# Mutating an antibody Fv against a cytochrome b5 heme-binding domain

The target is a cytochrome b5 heme-binding domain-containing protein from Rhabditida.

Target sequence (residues named without a prefix): MTNEKYFSIDEVNLHKYPDDIWLIKDGKVYNLTCYYKSHPGGDAMLKYAGKDISIVINNVVAHGFSREFIENKLSELYIGKIK

Starting Fv (heavy chain H: and light chain L:, each numbered sequentially): VH: QVQLQESGPGLVKPSETLSLTCTVSGGSISSSSYSWGWIRQPPGKGLEWIGSIYSSGKTLYNPSLKSRVTISVDTSKNQFSLKMNSMTAADTAVYYCARQYGGNEFDLFALLGSYFDYWGQGTLVTVSS VL: QSALTQPPSVSGAPGQRVAISCTGSSADTEGDDLIHWYQQLPRTAPKLLIYGDSKRASGVPDRFSGSQSGTSASLVITGLQPEDEADYFCQSFDTISLAQVFGTGTKVTVL

The two are predicted to dock like this:
């Protein structure tokens, strides 16, 4: 038995507002709400709020941008997995 | 406050290489918040992004031009440059340099929302024998 | 590979309202791109007008407004003035190719 939190895609989709932002990446769920308030790219975060950004991140990394840096930042914001 | 100025030859012969330099003043080219772009506009036509160079030295290029374009930076002169090989008459255009907000690959969401906030005045490059 | 399509031209009399559409071809996984707008007065460089869909750049009058819905964005000019006669371009970042894409451009004519 694990204590891992699990969310449905429909539940994540509800978190799509400036004061309540979740994202999905590779089956994992992240809460970006506090990161949004301190981040100059917040408008872009809202476009992906409640959605899966896996393909975007993979394309960025495929063009030589750092996966380690992106994933280290996301690990701070992790809250669970997709069912 | 930030100003950009293109410099280079206005006339290039077919098959030769275009070399342009953009001098940045009123701000540092090494800023991690910005990247630096080249955009061109053929007379009477629209804008075409050529490529950008980011604070890390990473470059991204328009796929249709990638095989013949190189963008580089000289931080000691606060300049970035464009080289474009194999010029043809279709490459006749006004060439602009521009500052791009979203210049740091470590800031994914700034990259995704990036835009060009300051532009040079442009320099006409004519490709003619 | 995204394309941003704009009408080639729009026109209006002084004081009227004109709207310029910017329509993306579907990106595979993104429905809504951030759209930025540029004004290019005759024989000048482009100038940032609207960023982040709807935010006005410094010094831009509030008669210019931007909005975005689905795959379409709109720039609206109310109270049209003779000095608004210019070319207008939208722009977004294509997450598939990691390329900057400019719209086809719209010439605004003030009658």
């Amino acid at each position: 038995m694990t204590n891992e939190k699990y969310f449905s895609i429909d539940e994540v989709n509800l978190h799509k507002y400036p004061d309540d932002i979740w994202l999905i990446k590779d089956g994992k769920v992240y809460n970006l709400t506090c990161y949004y308030k301190s981040h100059p790219g917040g408008d872009a975060m809202l476009k992906y709020a409640g959605k899966d950004i896996s393909i975007v991140i993979n394309n960025v990394v495929a063009h030589g941008f750092s996966r380690e840096f992106i994933e280290n930042k996301l690990s701070e914001l992790y809250i669970g997995k997709i069912k | 406050q930030v100003q950009l100025q293109e410099s280079g030859p206005g006339l290039v012969k077919p098959s030769e290489t275009l070399s342009l330099t953009c001098t940045v003043s009123g701000g540092s080219i090494s800023s991690s918040s910005y990247s630096w772009g080249w955009i061109r506009q053929p007379p009477g036509k629209g804008l075409e992004w050529i490529g950008s160079i980011y604070s890390s030295g990473k470059t991204l290029y328009n796929p249709s031009l990638k095989s013949r374009v190189t963008i580089s930076v000289d931080t000691s002169k606060n300049q970035f440059s464009l080289k474009m090989n194999s010029m043809t008459a279709a490459d006749t255009a006004v060439y602009y340099c521009a500052r791009q907000y979203g210049g740091n690959e470590f800031d994914l969401f700034a990259l995704l929302g990036s835009y060009f906030d300051y532009w040079g005045q442009g320099t006409l490059v004519t490709v003619s024998s | 590979q995204s394309a941003l399509t704009q009408p080639p031209s729009v026109s209006g009399a002084p004081g009227q309202r004109v709207a310029i559409s910017c329509t993306g071809s579907s990106a595979d996984t993104e429905g809504d791109d951030l759209i930025h707008w540029y004004q290019q007065l005759p024989r000048t460089a482009p100038k940032l007008l609207i960023y982040g869909d709807s935010k006005r750049a410094s010094g831009v009058p509030d008669r210019f407004s931007g909005s975005q819905s689905g795959t379409s964005a709109s720039l609206v000019i109310t109270g049209l003035q003779p000095e608004d006669e210019a070319d207008y371009f939208c722009q977004s970042f294509d997450t598939i190719s990691l390329a900057q894409v400019f719209g086809t451009g719209t010439k605004v004519t003030v009658l």

The structures and binding effects described here may be plausible, but all are computed rather than measured.

## Design 1: H:E105R/H:F109Y

Is the H:E105R/H:F109Y variant predicted to bind better than the starting design?

No, it is predicted to be worse, so the starting design stays. H:Phe109 sits in a largely hydrophobic pocket formed by Leu23, Leu32, Gly41, Ala44, Met45 and Ile53. Tyrosine gains His39 but loses Leu23, Gly41 and Ile53, perhaps because its hydroxyl is costly to bury. Also in CDR-H3, H:Arg105 keeps the glutamate's contact with Phe65 and adds a backbone hydrogen bond to Ser66. Either mutation could cause the decline.

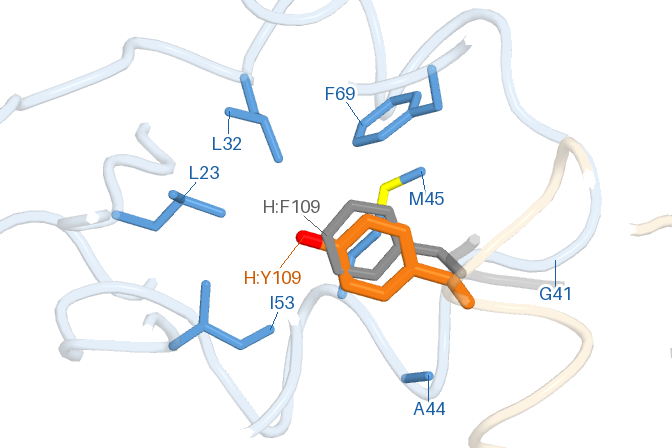
H:F109Y among target residues including Leu23, Leu32, Met45 and Ile53, with the old side chain gray, the new one orange and the target's residues blue. The close-ups each come from a single predicted structure, whose polar contacts are dashed; only those that persist from model to model count as bonds in the text.

## Design 2: H:F106M/L:D32W

Does H:F106M/L:D32W lose or gain affinity relative to the best design so far?

Neither gain nor loss is predicted, and the pair is dropped. In CDR-H3, methionine keeps the ring's contact with Phe69 but leaves Ser66. In CDR-L1, the aspartate rests against Lys47, whereas tryptophan makes a backbone hydrogen bond to it. Lys47 meanwhile loses its salt bridge to L:Asp53 and its hydrogen bond to L:Gln68, so gains and losses may cancel.

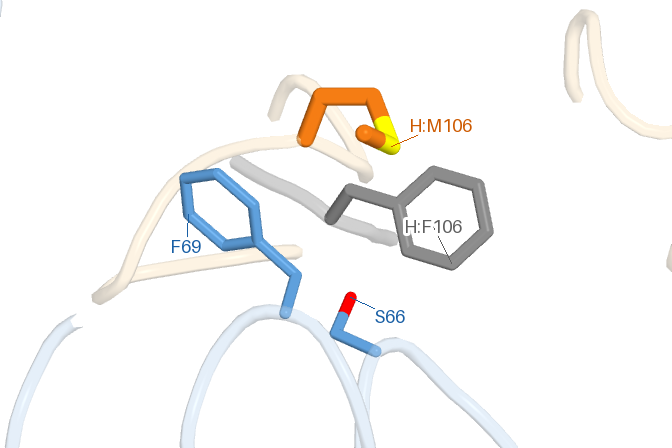
H:F106M beside the target's Ser66 and Phe69.

## Design 3: H:L111V/L:I96R

Does H:L111V/L:I96R reduce binding to the target?

No, it increases predicted binding, and both mutations are carried forward. H:Val111 in CDR-H3 meets Phe65 as the larger leucine does. L:Arg96 in CDR-L3, like the isoleucine, only grazes Asn59 and His63. These unchanged contacts do not explain the gain.

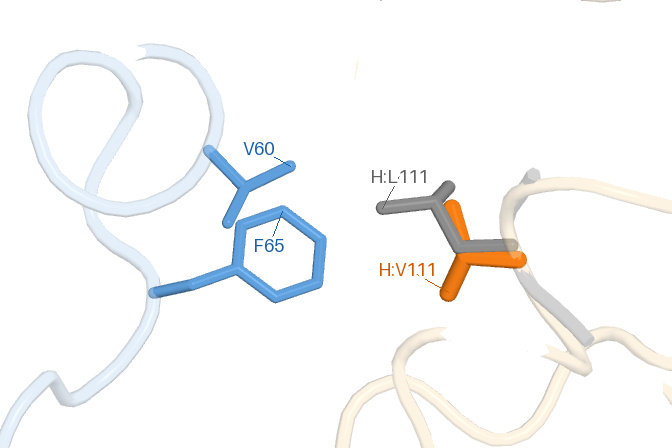
H:L111V with the target's Val60 and Phe65.

## Design 4: H:F109W/H:V111F

Is H:F109W/H:V111F positive, negative or null for affinity?

Null, according to the prediction, so the pair is not kept. H:Trp109 retains the phenylalanine's pocket contacts in the best design so far and adds Ala44. H:Phe111 stays against Phe65, while nearby H:Asp107 no longer leans on His39. Both enlargements may be harmless, or one may offset the other.

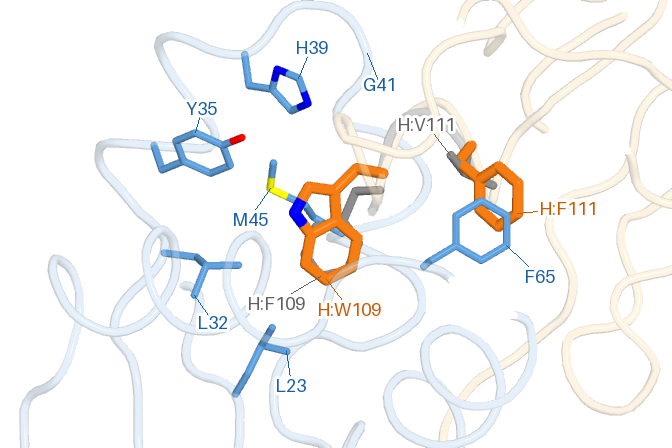
H:F109W/H:V111F with target residues including Leu23, Leu32, His39, Met45 and Phe65.

## Design 5: H:L60F/H:F106Y

Does H:L60F/H:F106Y improve recognition of the target?

No, predicted recognition worsens greatly, and both are discarded. In CDR-H2, H:Leu60 touches Phe65, but phenylalanine meets His63 instead, and H:Lys58 loses its hydrogen bond to the His63 backbone. H:Tyr106 stays against Phe69, while H:Leu108 shifts from Ile57 and Val60 to Ile70, Lys73 and Leu74. Added bulk may displace these loops, though neither mutation is tested alone.

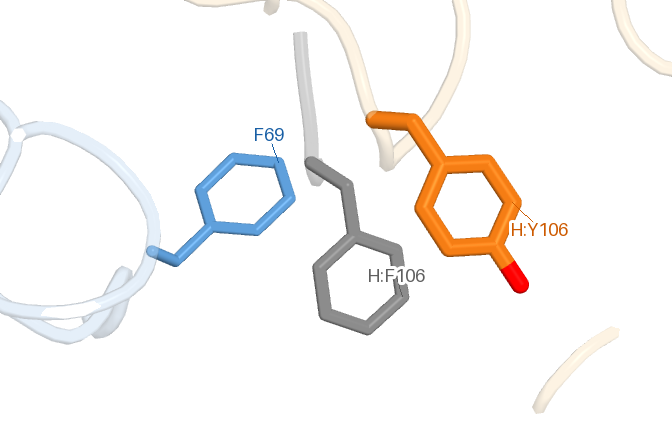
H:F106Y next to the target's Phe69.

## Design 6: L:D33Y/L:R96I

Is the L:D33Y/L:R96I variant predicted to be the better binder here?

No, it is predicted to be comparable and is set aside. Position L:33 in CDR-L1 only brushes Lys47 with either side chain, and L:96 remains at the fringe of Asn59 and His63. Restoring isoleucine has no apparent cost, which hints that H:Val111 matters more in design 3, although L:D33Y could mask a loss.

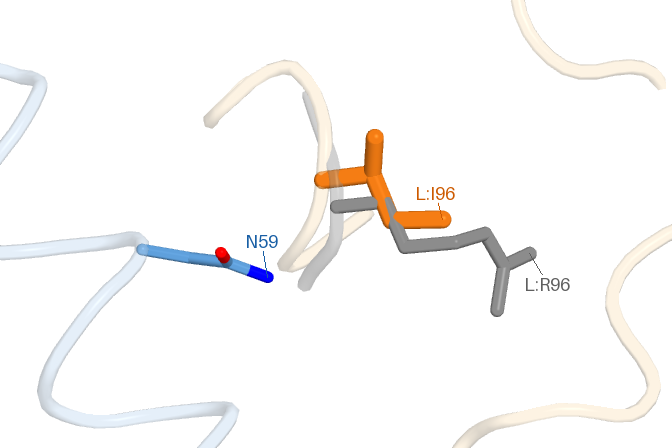
L:R96I near the target's Asn59.

## Design 7: L:D32T

Does L:D32T lose or gain affinity against the best design so far?

Its computed affinity is about the same, so aspartate stays. L:Asp32 makes only glancing contact with Lys47 and Lys51 here, whereas threonine settles against Tyr48. Elsewhere, Phe65 gains H:Tyr54 but loses L:Leu98, and H:Phe109 leaves Leu23. The exchange appears roughly even.

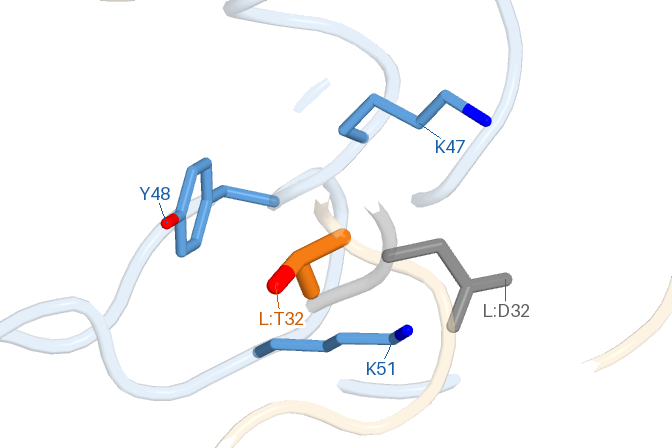
L:D32T with the target's Lys47, Tyr48 and Lys51.

## Design 8: H:K58L

Does H:K58L reduce binding to the target?

No, modelled binding increases, and this becomes the best design so far. The CDR-H2 lysine touches Phe65 and hydrogen-bonds to the His63 backbone. Leucine gives up that bond and lies against Gly64 and Phe65, while L:Leu98 loses Phe65. A nonpolar side chain probably suits this patch because it covers the aromatic ring without drawing a charge away from water.

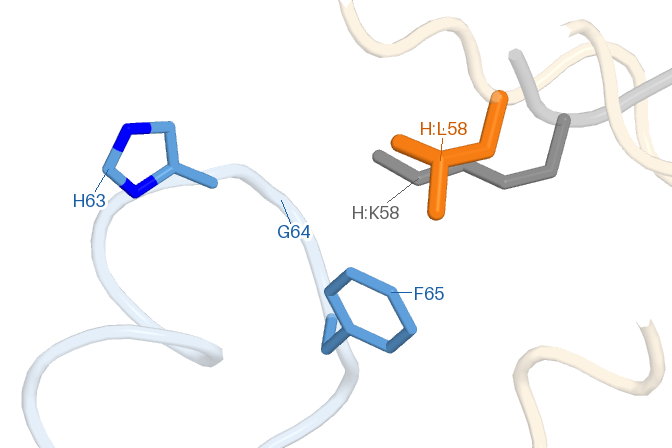
H:K58L beside the target's His63, Gly64 and Phe65.

## Design 9: H:E105R/L:T95S

How does H:E105R/L:T95S rate for affinity: positive, negative or null?

Strongly negative, as predicted by the computation, so neither is kept. H:Arg105 still meets Phe65, and in CDR-L3 serine preserves the threonine's Val56 contact and backbone hydrogen bond to Asn59. H:Leu60 loses Phe65, but contacts appear at Pro40 and Gly41, leaving so large a drop poorly explained. H:E105R also occurs in design 1, which makes it a suspect without isolating it.

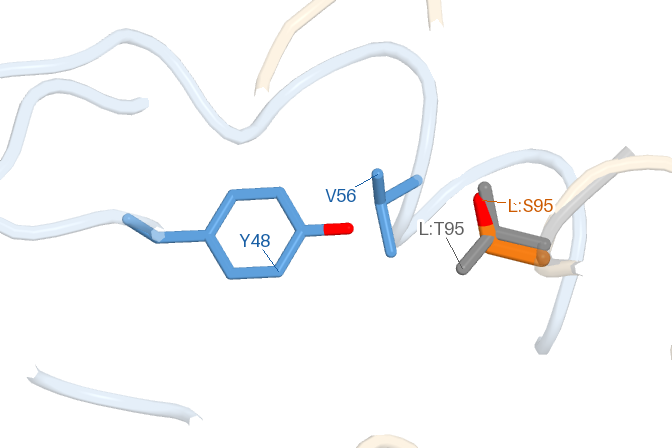
L:T95S with the target's Tyr48 and Val56.

## Design 10: L:L34I

Does L:L34I confer improved recognition of the target?

No, recognition is predicted to worsen, and leucine stays. L:Leu34 in CDR-L1 lies along a helix, against Asp43, Ala44 and Lys47. Isoleucine loses Asp43. The two side chains are the same size but branch at different carbons, so shape is the likely cause.

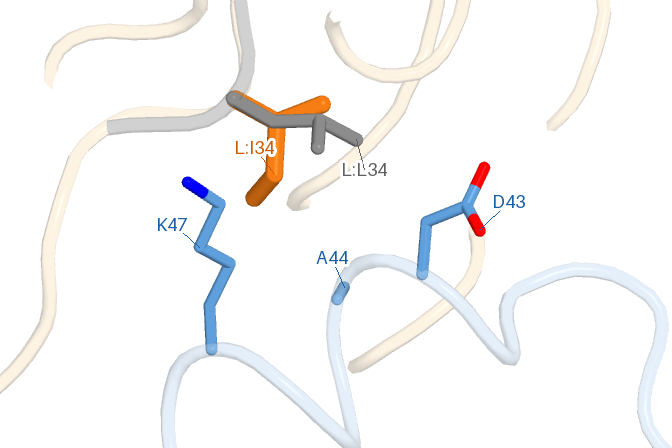
L:L34I against the target's Asp43, Ala44 and Lys47.

## Design 11: L:D33F

Is the L:D33F variant expected to be the better binder?

No, predicted binding is comparable, and the mutation is not adopted. A marginal contact with Lys47 becomes a backbone hydrogen bond, which needs no aromatic ring. New contacts elsewhere with Pro40, Gly41 and Phe65 bring no evident benefit either. Together with design 6, this suggests a tolerant position at the rim.

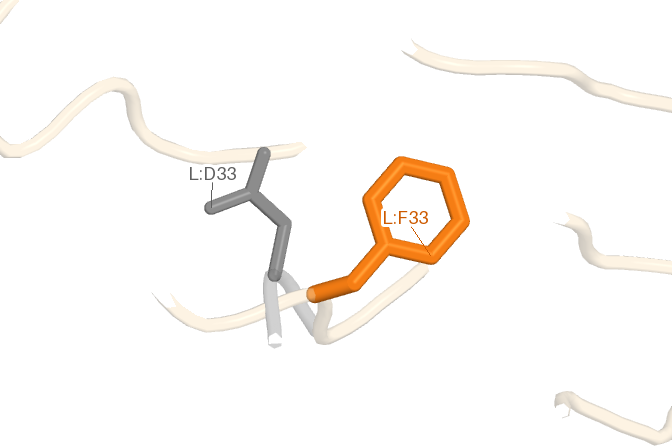
L:D33F, with no target residue close enough to be drawn.

## Design 12: H:F109W/L:E30G

Does H:F109W/L:E30G lose or gain affinity relative to the best design so far?

It gains predicted affinity, and both mutations are kept. H:Trp109 holds the phenylalanine's contacts with Leu23, Leu32, Ala44, Met45 and Ile53 and also reaches Tyr35. In CDR-L1, glycine gives up the glutamate's close contact with Lys51 and Asp52, including a backbone hydrogen bond to Lys51. H:Leu112 also leaves Tyr48. A fuller pocket may outweigh these losses, but this pair alone cannot assign the credit.

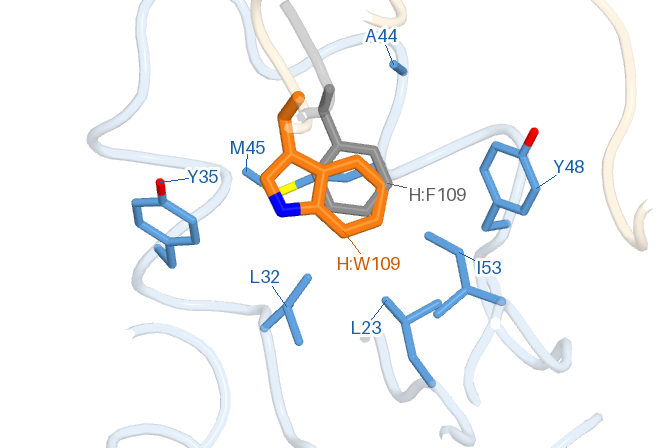
H:F109W among target residues including Leu23, Leu32, Tyr35, Met45 and Ile53.

## Design 13: H:W109F

Does H:W109F reduce binding to the target?

Yes, it reduces predicted binding, so tryptophan stays. Phenylalanine trades Tyr35 for Gly41 and keeps the other pocket contacts. Because L:Gly30 remains, this reversal isolates a benefit of tryptophan, probably from its larger ring filling the pocket. In design 4, H:V111F or the different background may hide that benefit.

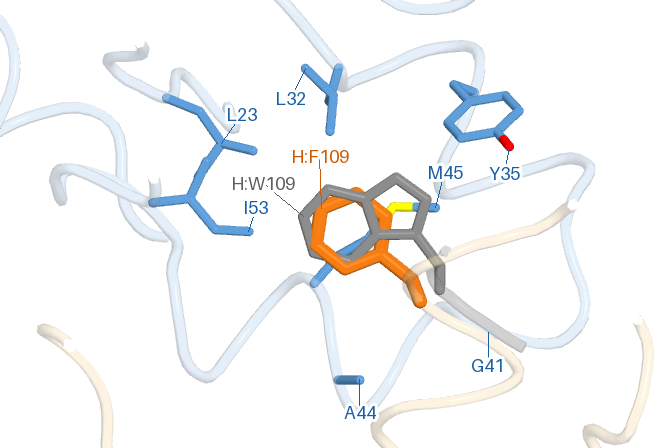
H:W109F with target residues including Leu32, Tyr35, Gly41 and Met45.

## Design 14: L:L98D

Is L:L98D positive, negative or null for affinity?

The prediction is strongly negative, and leucine is retained. L:Leu98 in CDR-L3 nestles against Asn59, Val60 and His63. Aspartate keeps only His63, to which it forms a hydrogen bond. Nearby, H:Leu58 loses Gly64 and Phe65, and H:Glu105 loses Phe65. The new bond apparently cannot repay the lost nonpolar contact and the cost of placing a charge here.

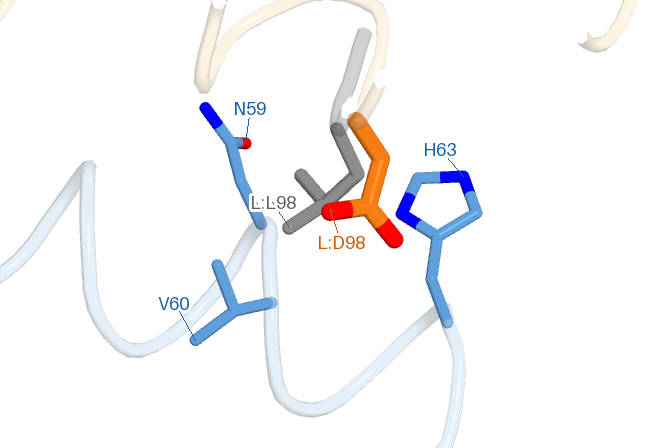
L:L98D beside the target's Asn59, Val60 and His63.

## Design 15: H:W109F/H:S114T

Does H:W109F/H:S114T improve recognition of the target?

No, modelled recognition is far worse, and the pair is rejected. H:Phe109 keeps Leu23, Leu32 and Met45 but loses Tyr35, Ala44 and Ile53, while H:Leu108 leaves Val60. Neither serine nor threonine at H:114 contacts the target consistently. Since the drop exceeds that of H:W109F alone, the branched threonine may act indirectly by reshaping CDR-H3.

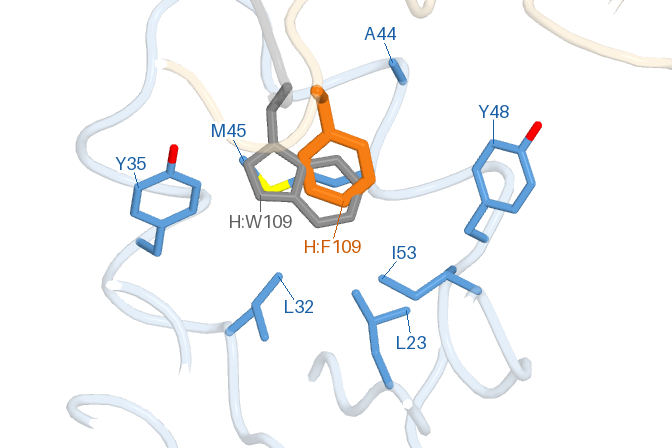
H:W109F with target residues including Leu23, Tyr35, Ala44 and Ile53.

## What this target wants from a binder

Design 12 is the best overall, with a confidently modelled interface and far better predicted binding than the start. It carries H:K58L/H:F109W/H:L111V/L:E30G/L:I96R.

Final sequence: VH: QVQLQESGPGLVKPSETLSLTCTVSGGSISSSSYSWGWIRQPPGKGLEWIGSIYSSGLTLYNPSLKSRVTISVDTSKNQFSLKMNSMTAADTAVYYCARQYGGNEFDLWAVLGSYFDYWGQGTLVTVSS VL: QSALTQPPSVSGAPGQRVAISCTGSSADTGGDDLIHWYQQLPRTAPKLLIYGDSKRASGVPDRFSGSQSGTSASLVITGLQPEDEADYFCQSFDTRSLAQVFGTGTKVTVL

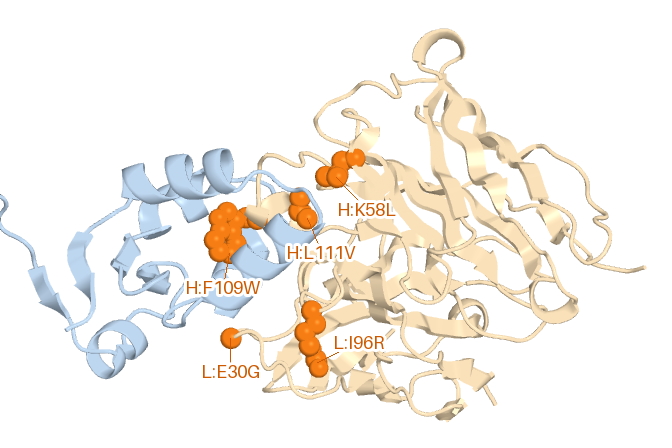
The final complex, with the target pale blue, the binder pale orange and side chains that differ from the start as orange spheres.

The predictions favor a large aromatic side chain, tryptophan, at H:109, in the pocket lined by Leu23, Leu32, Tyr35, Ala44, Met45 and Ile53. Around Val60 and Phe65, they favor aliphatic side chains: H:Leu58 and L:Leu98, each supported by a single mutation, and less certainly H:Leu60 and H:Val111. Along the helix bearing Asp43 and Lys47, they favor L:Leu34, flanked by modelled salt bridges from L:Lys55 and L:Asp53, which no design mutates.

The predictions argue against aspartate at L:98, lysine at H:58 and isoleucine at L:34. H:E105R, H:F109Y, H:L60F, H:F106Y, H:S114T and L:T95S warrant caution, though they are tested only in pairs. The rim positions L:32 and L:33 accept different side chains with no predicted gain.